# A nanobody against a bacterial PepSY domain-containing protein

The binding site on this bacterial PepSY domain-containing protein places greasy side chains close to acidic ones, many of them in loops. A binder has to cover the nonpolar surface without burying carboxylates that are left with neither water nor a partner.

Target sequence: MRTALLSLLCFAATLHADVFTFRRVISDTIGKTFYFGVTGEGLLKTPIWKADADSPPLAPRKADQLATEKFRQLISDAAEWKRERITLEDADDGLHWIYIVRFTYAGISAGLPPFLDVVVLMDGTVVEPKVRENK

Starting nanobody (VHH, 116 residues): QVQLQESGGGLVQAGGSLRLSCAASGNTSSIAIMGWYRQAPGKEREFVAGIYRSNTFYADSVKGRFTISRDNAKNTVYLQMNSLKPEDTAVYYCAAFDREDRRPYWGQGTQVTVSS

All structures and binding effects described here are computed predictions, not experimental results. Residues are numbered sequentially along each chain, without an antibody numbering scheme. Each step mutates the parent sequence, meaning the best design so far, and is compared with it. Target residues are labelled as such, and all others belong to the nanobody.

## The central contacts of the three CDRs

Step 1 is Ile33Pro, in CDR1, where isoleucine lies against target Phe22, Leu44 and Asp93. The variant ranks far worse, and the model cannot place it reliably. Proline probably covers less of this surface, and it also restricts the backbone and removes an amide hydrogen.

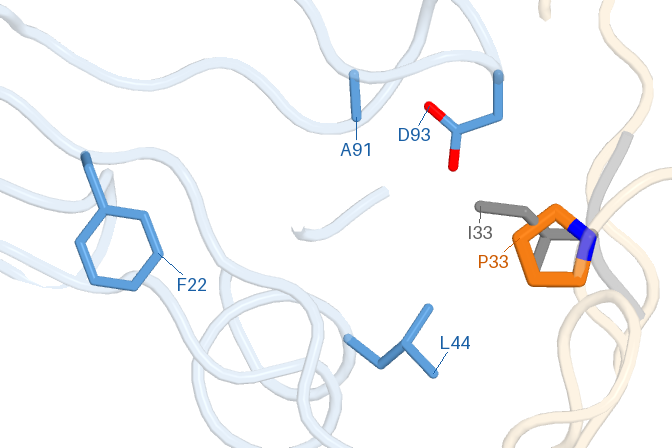
Ile33Pro beside target Phe22, Leu44 and Asp93, with the old side chain gray, the new one orange and target residues blue. Only one of the repeated predictions is pictured each time, with dashes for its possible hydrogen bonds; the description keeps to bonds found in a majority of the models.

Step 2 combines Asn55Tyr in CDR2 with Phe97His in CDR3. Asn55 rests on target Phe20, and Phe97 on target Asp93, Leu95 and His96. A much weaker binder is expected, with no dependable binding geometry. Histidine may be too polar for the site by the leucine, or tyrosine too bulky at 55.

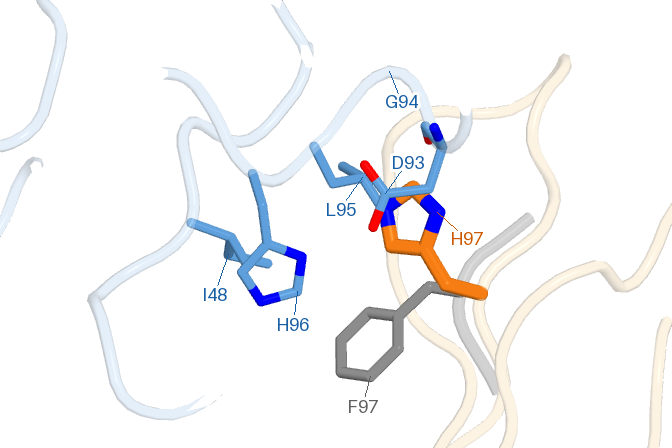
Phe97His overlaid on the parent's pose, near target Ile48, Asp93, Leu95 and His96.

Step 3 makes Tyr52Lys and Arg99Ile. In CDR2, Tyr52 contacts target Phe20 and Phe22 and hydrogen-bonds to target Asp92. In CDR3, Arg99 forms a salt bridge with that aspartate, hydrogen-bonds to its backbone and touches target Asp93. The pair ranks far worse and yields no trustworthy complex. Losing an aromatic contact, an ionic one or both could be responsible.

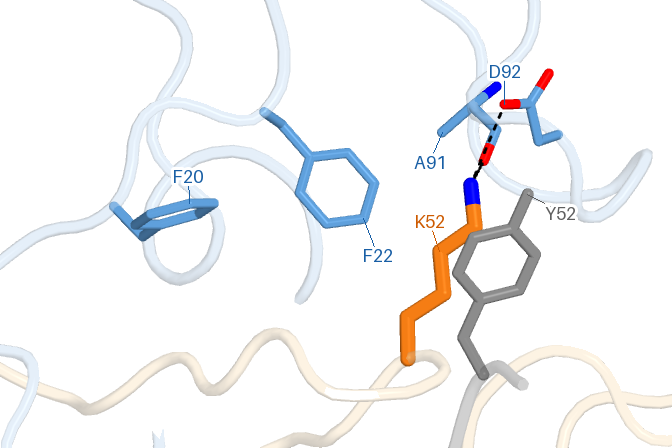
Tyr52Lys with target Phe20, Phe22, Ala91 and Asp92.

## Around the target's acidic loop

Step 4 pairs Arg53His in CDR2 with Arg102Tyr in CDR3. Arg53 makes a salt bridge to target Asp92, while Arg102 only grazes target Ala51 and Leu95. This design ranks worse. Tyr102 settles against target Ala51 and Gly94, but His53 finds no lasting contact, and Arg99 loses its salt bridge and backbone hydrogen bond to target Asp92. The new packing seems not to repay the lost charge pairing.

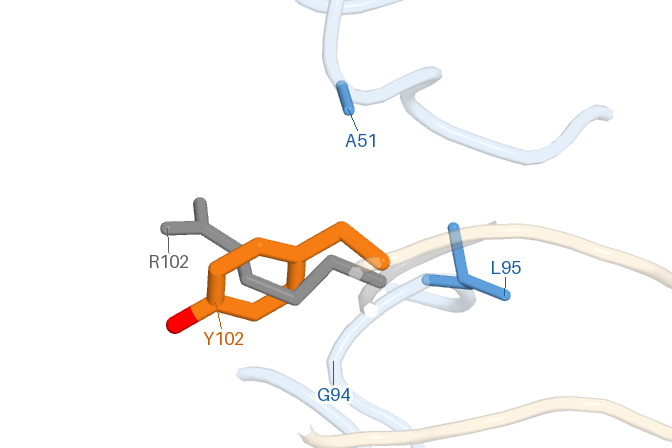
Arg102Tyr with target Ala51, Gly94 and Leu95.

In step 5, Asn55Met replaces a contact with target Phe20, and Arg99Lys replaces an arginine lying along target Asp92 and Asp93. The ranking is about the same, so the parent stays. Lys99 keeps the salt bridge to target Asp92, though not the backbone hydrogen bond. Met55 just brushes target Val19 and Thr21, and Tyr52 comes away from target Phe20. Retaining the positive charge may be what makes the pair tolerable.

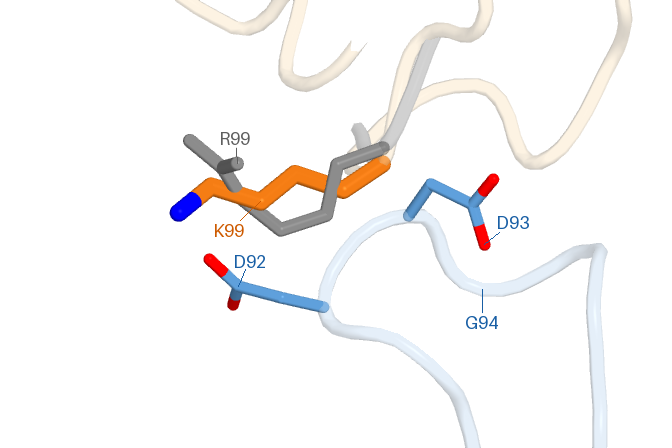
Arg99Lys with target Asp92, Asp93 and Gly94.

Step 6, Asp98Glu, lengthens a CDR3 residue that has only marginal contact with target Asp93 and Leu95. The result is expected to be a far weaker binder, and its placement is uncertain. Such faint contacts do not explain the drop. Perhaps aspartate helps shape CDR3, or glutamate brings its charge too near the target's acids.

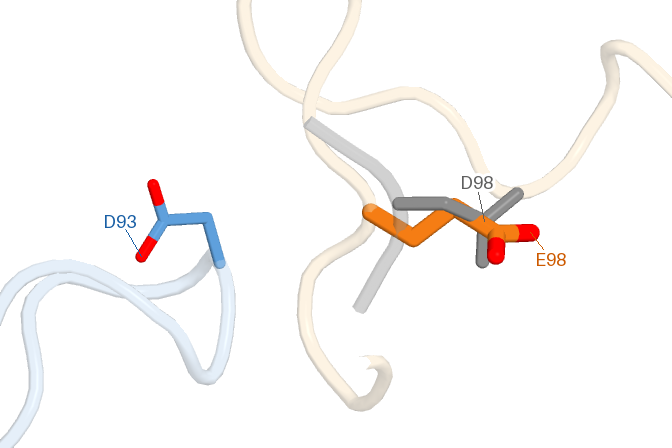
Asp98Glu overlaid on the parent's pose, next to target Asp93.

Step 7 introduces Ala32Lys in CDR1 and Tyr58Ile in CDR2. Ala32 sits against target Asp93, and Tyr58 hardly reaches target Glu41. The variant ranks better and becomes the parent sequence, carrying both mutations forward. Lys32 extends along target Asp92 and Asp93 and forms a salt bridge with Asp92, while Ile58 remains peripheral. The added charge pairing is a plausible reason, although neither mutation is tested alone.

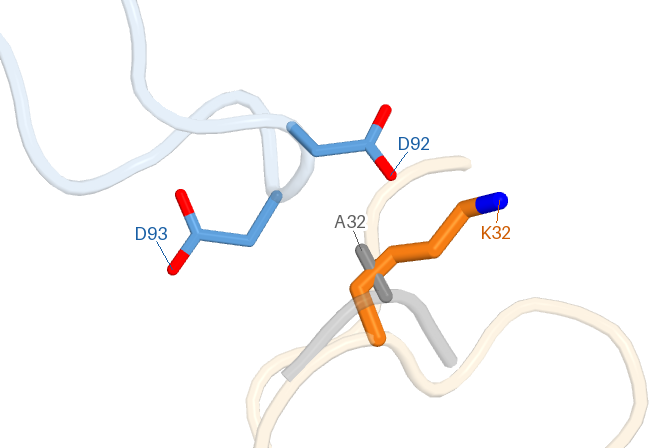
Ala32Lys with target Asp92 and Asp93.

## The phenylalanine patch and the neighbouring aspartates

Step 8 makes Gly50Arg and Phe57Leu, both in CDR2. Gly50 is just within reach of target Leu44, and Phe57 covers target Phe20, Phe22, Gly40 and Leu44. Together they rank far worse, leaving no credible docked structure. There may be no room for a long, charged side chain in place of glycine, but the leucine could also contribute.

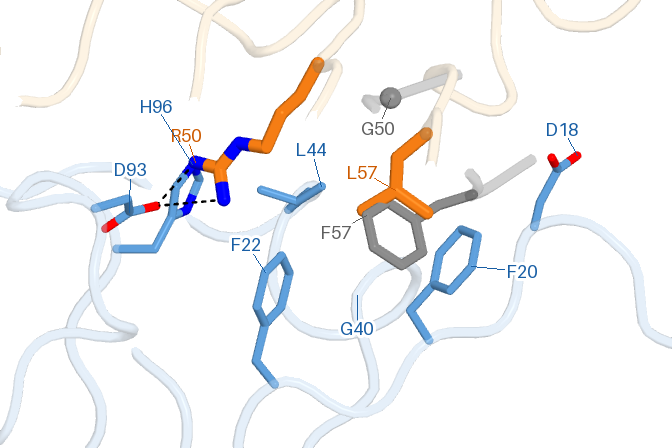
Phe57Leu and Gly50Arg among target Phe20, Phe22, Gly40, Leu44 and Asp93.

Step 9 is Lys32His with Arg99His. Both original residues lie against target Asp92 and Asp93, and Lys32 makes its salt bridge to Asp92. The design is expected to be a weaker binder. His32 hydrogen-bonds to the side chain and backbone of target Asp92, His99 touches only target Asp93, and Pro104 gains contact with target Leu95. Histidine is mostly uncharged at neutral pH, so it probably complements this acidic loop less well.

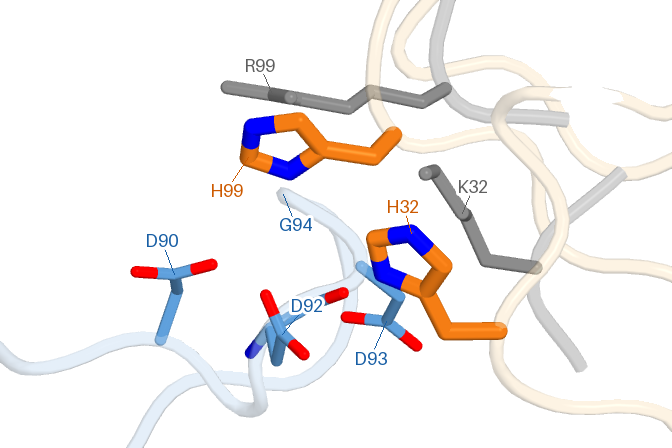
Arg99His and Lys32His with target Asp90, Asp92, Asp93 and Gly94.

Step 10 makes the single mutation Phe57Ile, at the ring that covers target Phe20, Phe22, Gly40 and Leu44. A stronger binder is expected, and this becomes the parent sequence. Ile57 keeps both target phenylalanines and Gly40, and trades target Leu44 for Glu41. Elsewhere, Arg102 leaves target Ala51. The contacts offer no clear cause, though a compact, branched side chain may fit more easily than the ring.

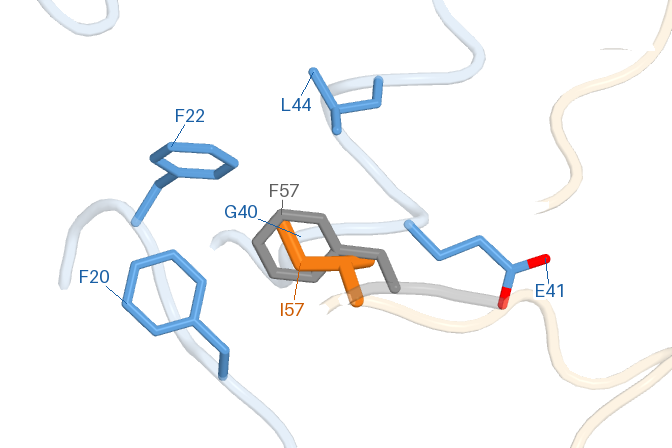
Phe57Ile with target Phe20, Phe22, Gly40, Glu41 and Leu44.

## CDR3 and its flanking contacts

Step 11 makes the same exchange in CDR3, Phe97Ile. In this parent, Phe97 spans target Ile48, Asp93, Leu95 and His96. The mutant ranks far worse and has no well-defined bound position. Isoleucine is still hydrophobic, which suggests that this site also needs the size or flat face of the phenyl ring.

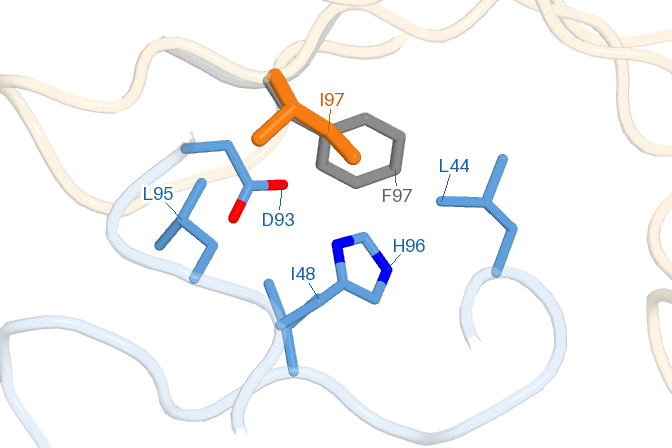
Phe97Ile overlaid on the parent's pose, with target Leu44, Ile48, Asp93, Leu95 and His96.

Step 12 couples the reversion Lys32Ala with Pro104Glu in CDR3. Lys32 pairs with target Asp92, and Pro104 rests against target Ile48. The combination ranks worse. Ala32 only skims target Asp93 and Leu95, and Glu104 lies against target Lys50 instead of Ile48. Nearby contacts rearrange: Ile33 loses target Phe22 and Phe97 loses target Asp93, while Ile57 regains target Leu44 and Tyr52 shifts toward target Asp93 and the Asp92 backbone. Both the missing salt bridge and the loss of proline's nonpolar contact could matter.

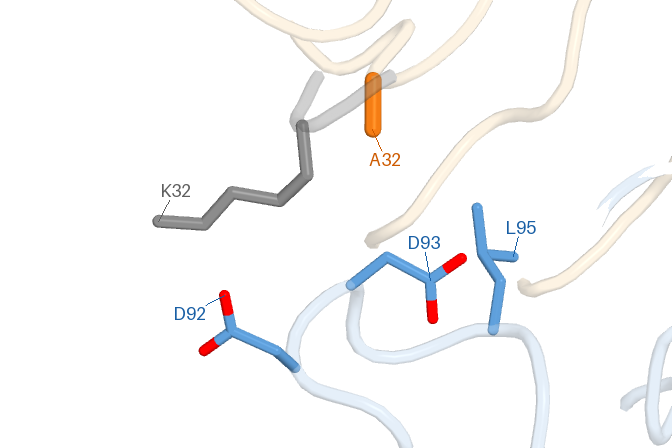
Lys32Ala with target Asp92, Asp93 and Leu95.

Step 13 tests Arg99Ile alone. Here Arg99 forms a salt bridge with target Asp90, hydrogen-bonds to the backbone of target Asp92, and lies along that residue and target Asp93. The variant is expected to be a much weaker binder, and no convincing complex emerges. Isoleucine offers neither charge nor a side-chain hydrogen-bond donor, which likely deprives the loop of an important partner.

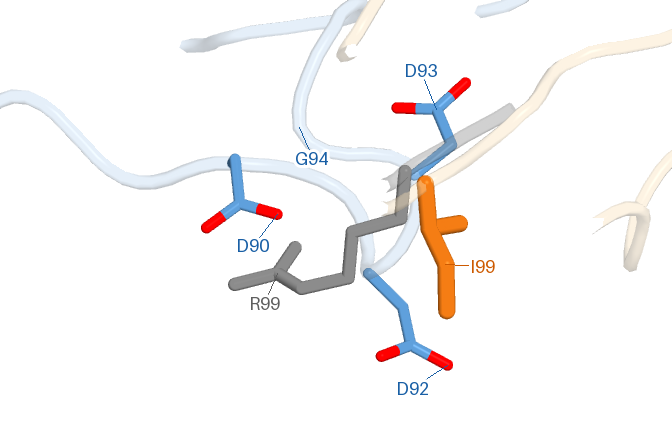
Arg99Ile overlaid on the parent's pose, facing target Asp90, Asp92, Asp93 and Gly94.

Step 14 joins Ala59Lys, at a CDR2 position on the fringe of target Glu41, with Arg99Tyr, which replaces the same aspartate-binding arginine. This pair ranks far worse. Lys59 makes no salt bridge to the glutamate, and Tyr99 retains only contact with target Asp93. Ile57 also loses target Phe22, and Phe97 loses target Ile48. Given step 13, the missing charge at 99 is the likelier cause.

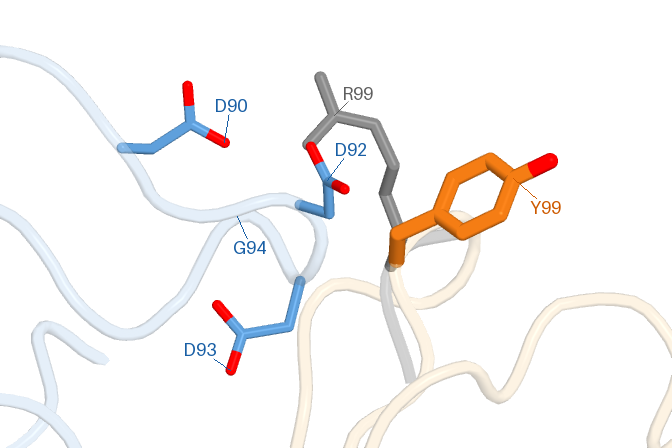
Arg99Tyr with target Asp90, Asp92, Asp93 and Gly94.

## The CDR2 tip and the edges of the site

Step 15, Tyr52Asp, alters the residue that links target Phe20 and Phe22 with a hydrogen bond to target Asp92. It ranks far worse, and the model settles on no reliable arrangement. Aspartate removes the ring and would probably repel the target's carboxylate. The opposite charge, lysine, also fares poorly in the step 3 pair, consistent with a need for the ring itself.

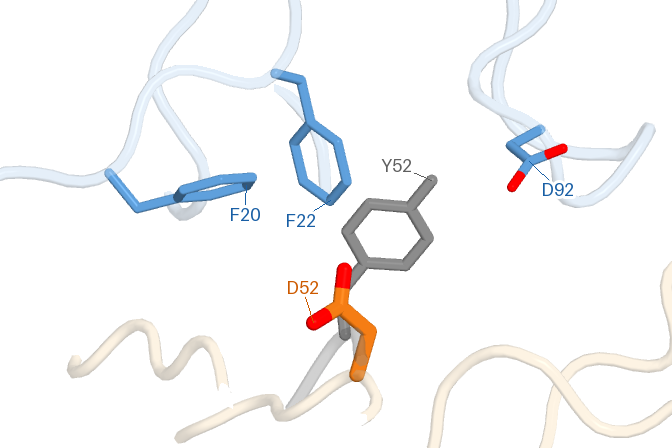
Tyr52Asp overlaid on the parent's pose, with target Phe20, Phe22 and Asp92.

Step 16 makes Asn55Met on its own, where asparagine touches target Phe20. A far weaker binder is expected. Met55 contacts target Asp18 and Phe20, but Tyr52 and Ile57 both lose target Phe22, and Phe97 loses target Ile48. The longer side chain may shift the nanobody off its central contacts. In step 5 the same mutation accompanies Arg99Lys in an earlier parent with little net change, so its effect appears to depend on context.

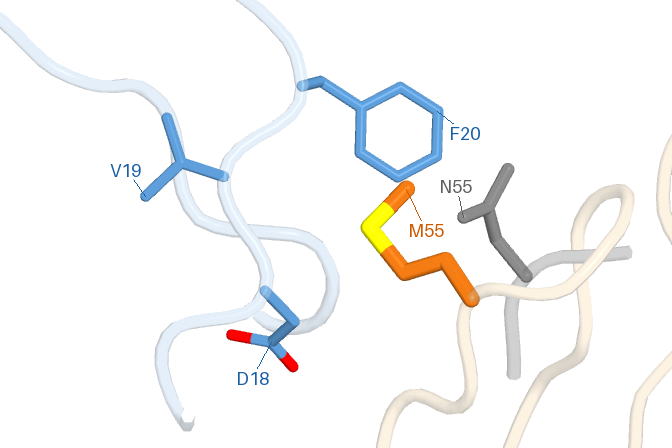
Asn55Met with target Asp18, Val19 and Phe20.

Step 17 combines Lys32Ser, at the salt bridge to target Asp92, with Pro104Leu, at the contact with target Ile48. The design ranks far worse and cannot be positioned with confidence. Serine gives up the charge, and leucine gives up proline's backbone constraint. Since the starting design docks with an uncharged Ala32, the lost salt bridge is unlikely to be the whole explanation.

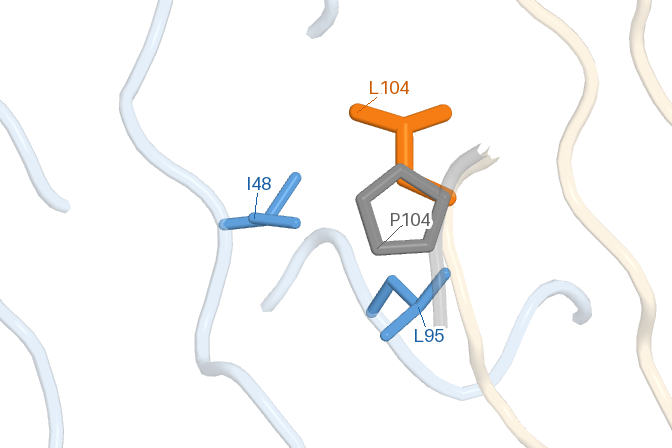
Pro104Leu overlaid on the parent's pose, beside target Ile48 and Leu95.

## The complete interface

The best design is the parent from step 10, carrying Ala32Lys, Phe57Ile and Tyr58Ile. It ranks far better than the starting nanobody, and its interface is predicted with confidence.

Final sequence: QVQLQESGGGLVQAGGSLRLSCAASGNTSSIKIMGWYRQAPGKEREFVAGIYRSNTIIADSVKGRFTISRDNAKNTVYLQMNSLKPEDTAVYYCAAFDREDRRPYWGQGTQVTVSS

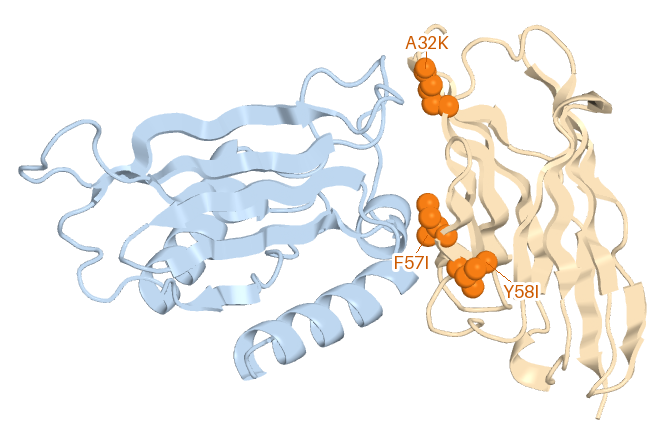
The whole final complex, with the target pale blue, the nanobody pale orange and the side chains that differ from the start as orange spheres.

## What the target wants from a binder

The predictions favor positive charge around the target's Asp90, Asp92 and Asp93 loop, supplied by Lys32, Arg53 and Arg99. The evidence is clearest at 99, where lysine appears tolerable but every variant with a neutral side chain ranks worse.

The nonpolar surface calls for particular shapes. Ile33, Tyr52 and Ile57 cover the patch formed by target Phe20, Phe22 and Leu44, with tyrosine also hydrogen-bonding to target Asp92. Isoleucine is preferred to phenylalanine at 57, whereas the reverse holds at 97, by target Ile48, Leu95 and His96. Framework residues Tyr37 and Phe47 add contacts around target Leu44, though no step tests them.

The predictions argue against proline at 33, a charged replacement for Tyr52, glutamate at 98 and, in the final background, methionine at 55. Gly50 and Pro104 are also safest left alone, although they are only ever mutated alongside other residues.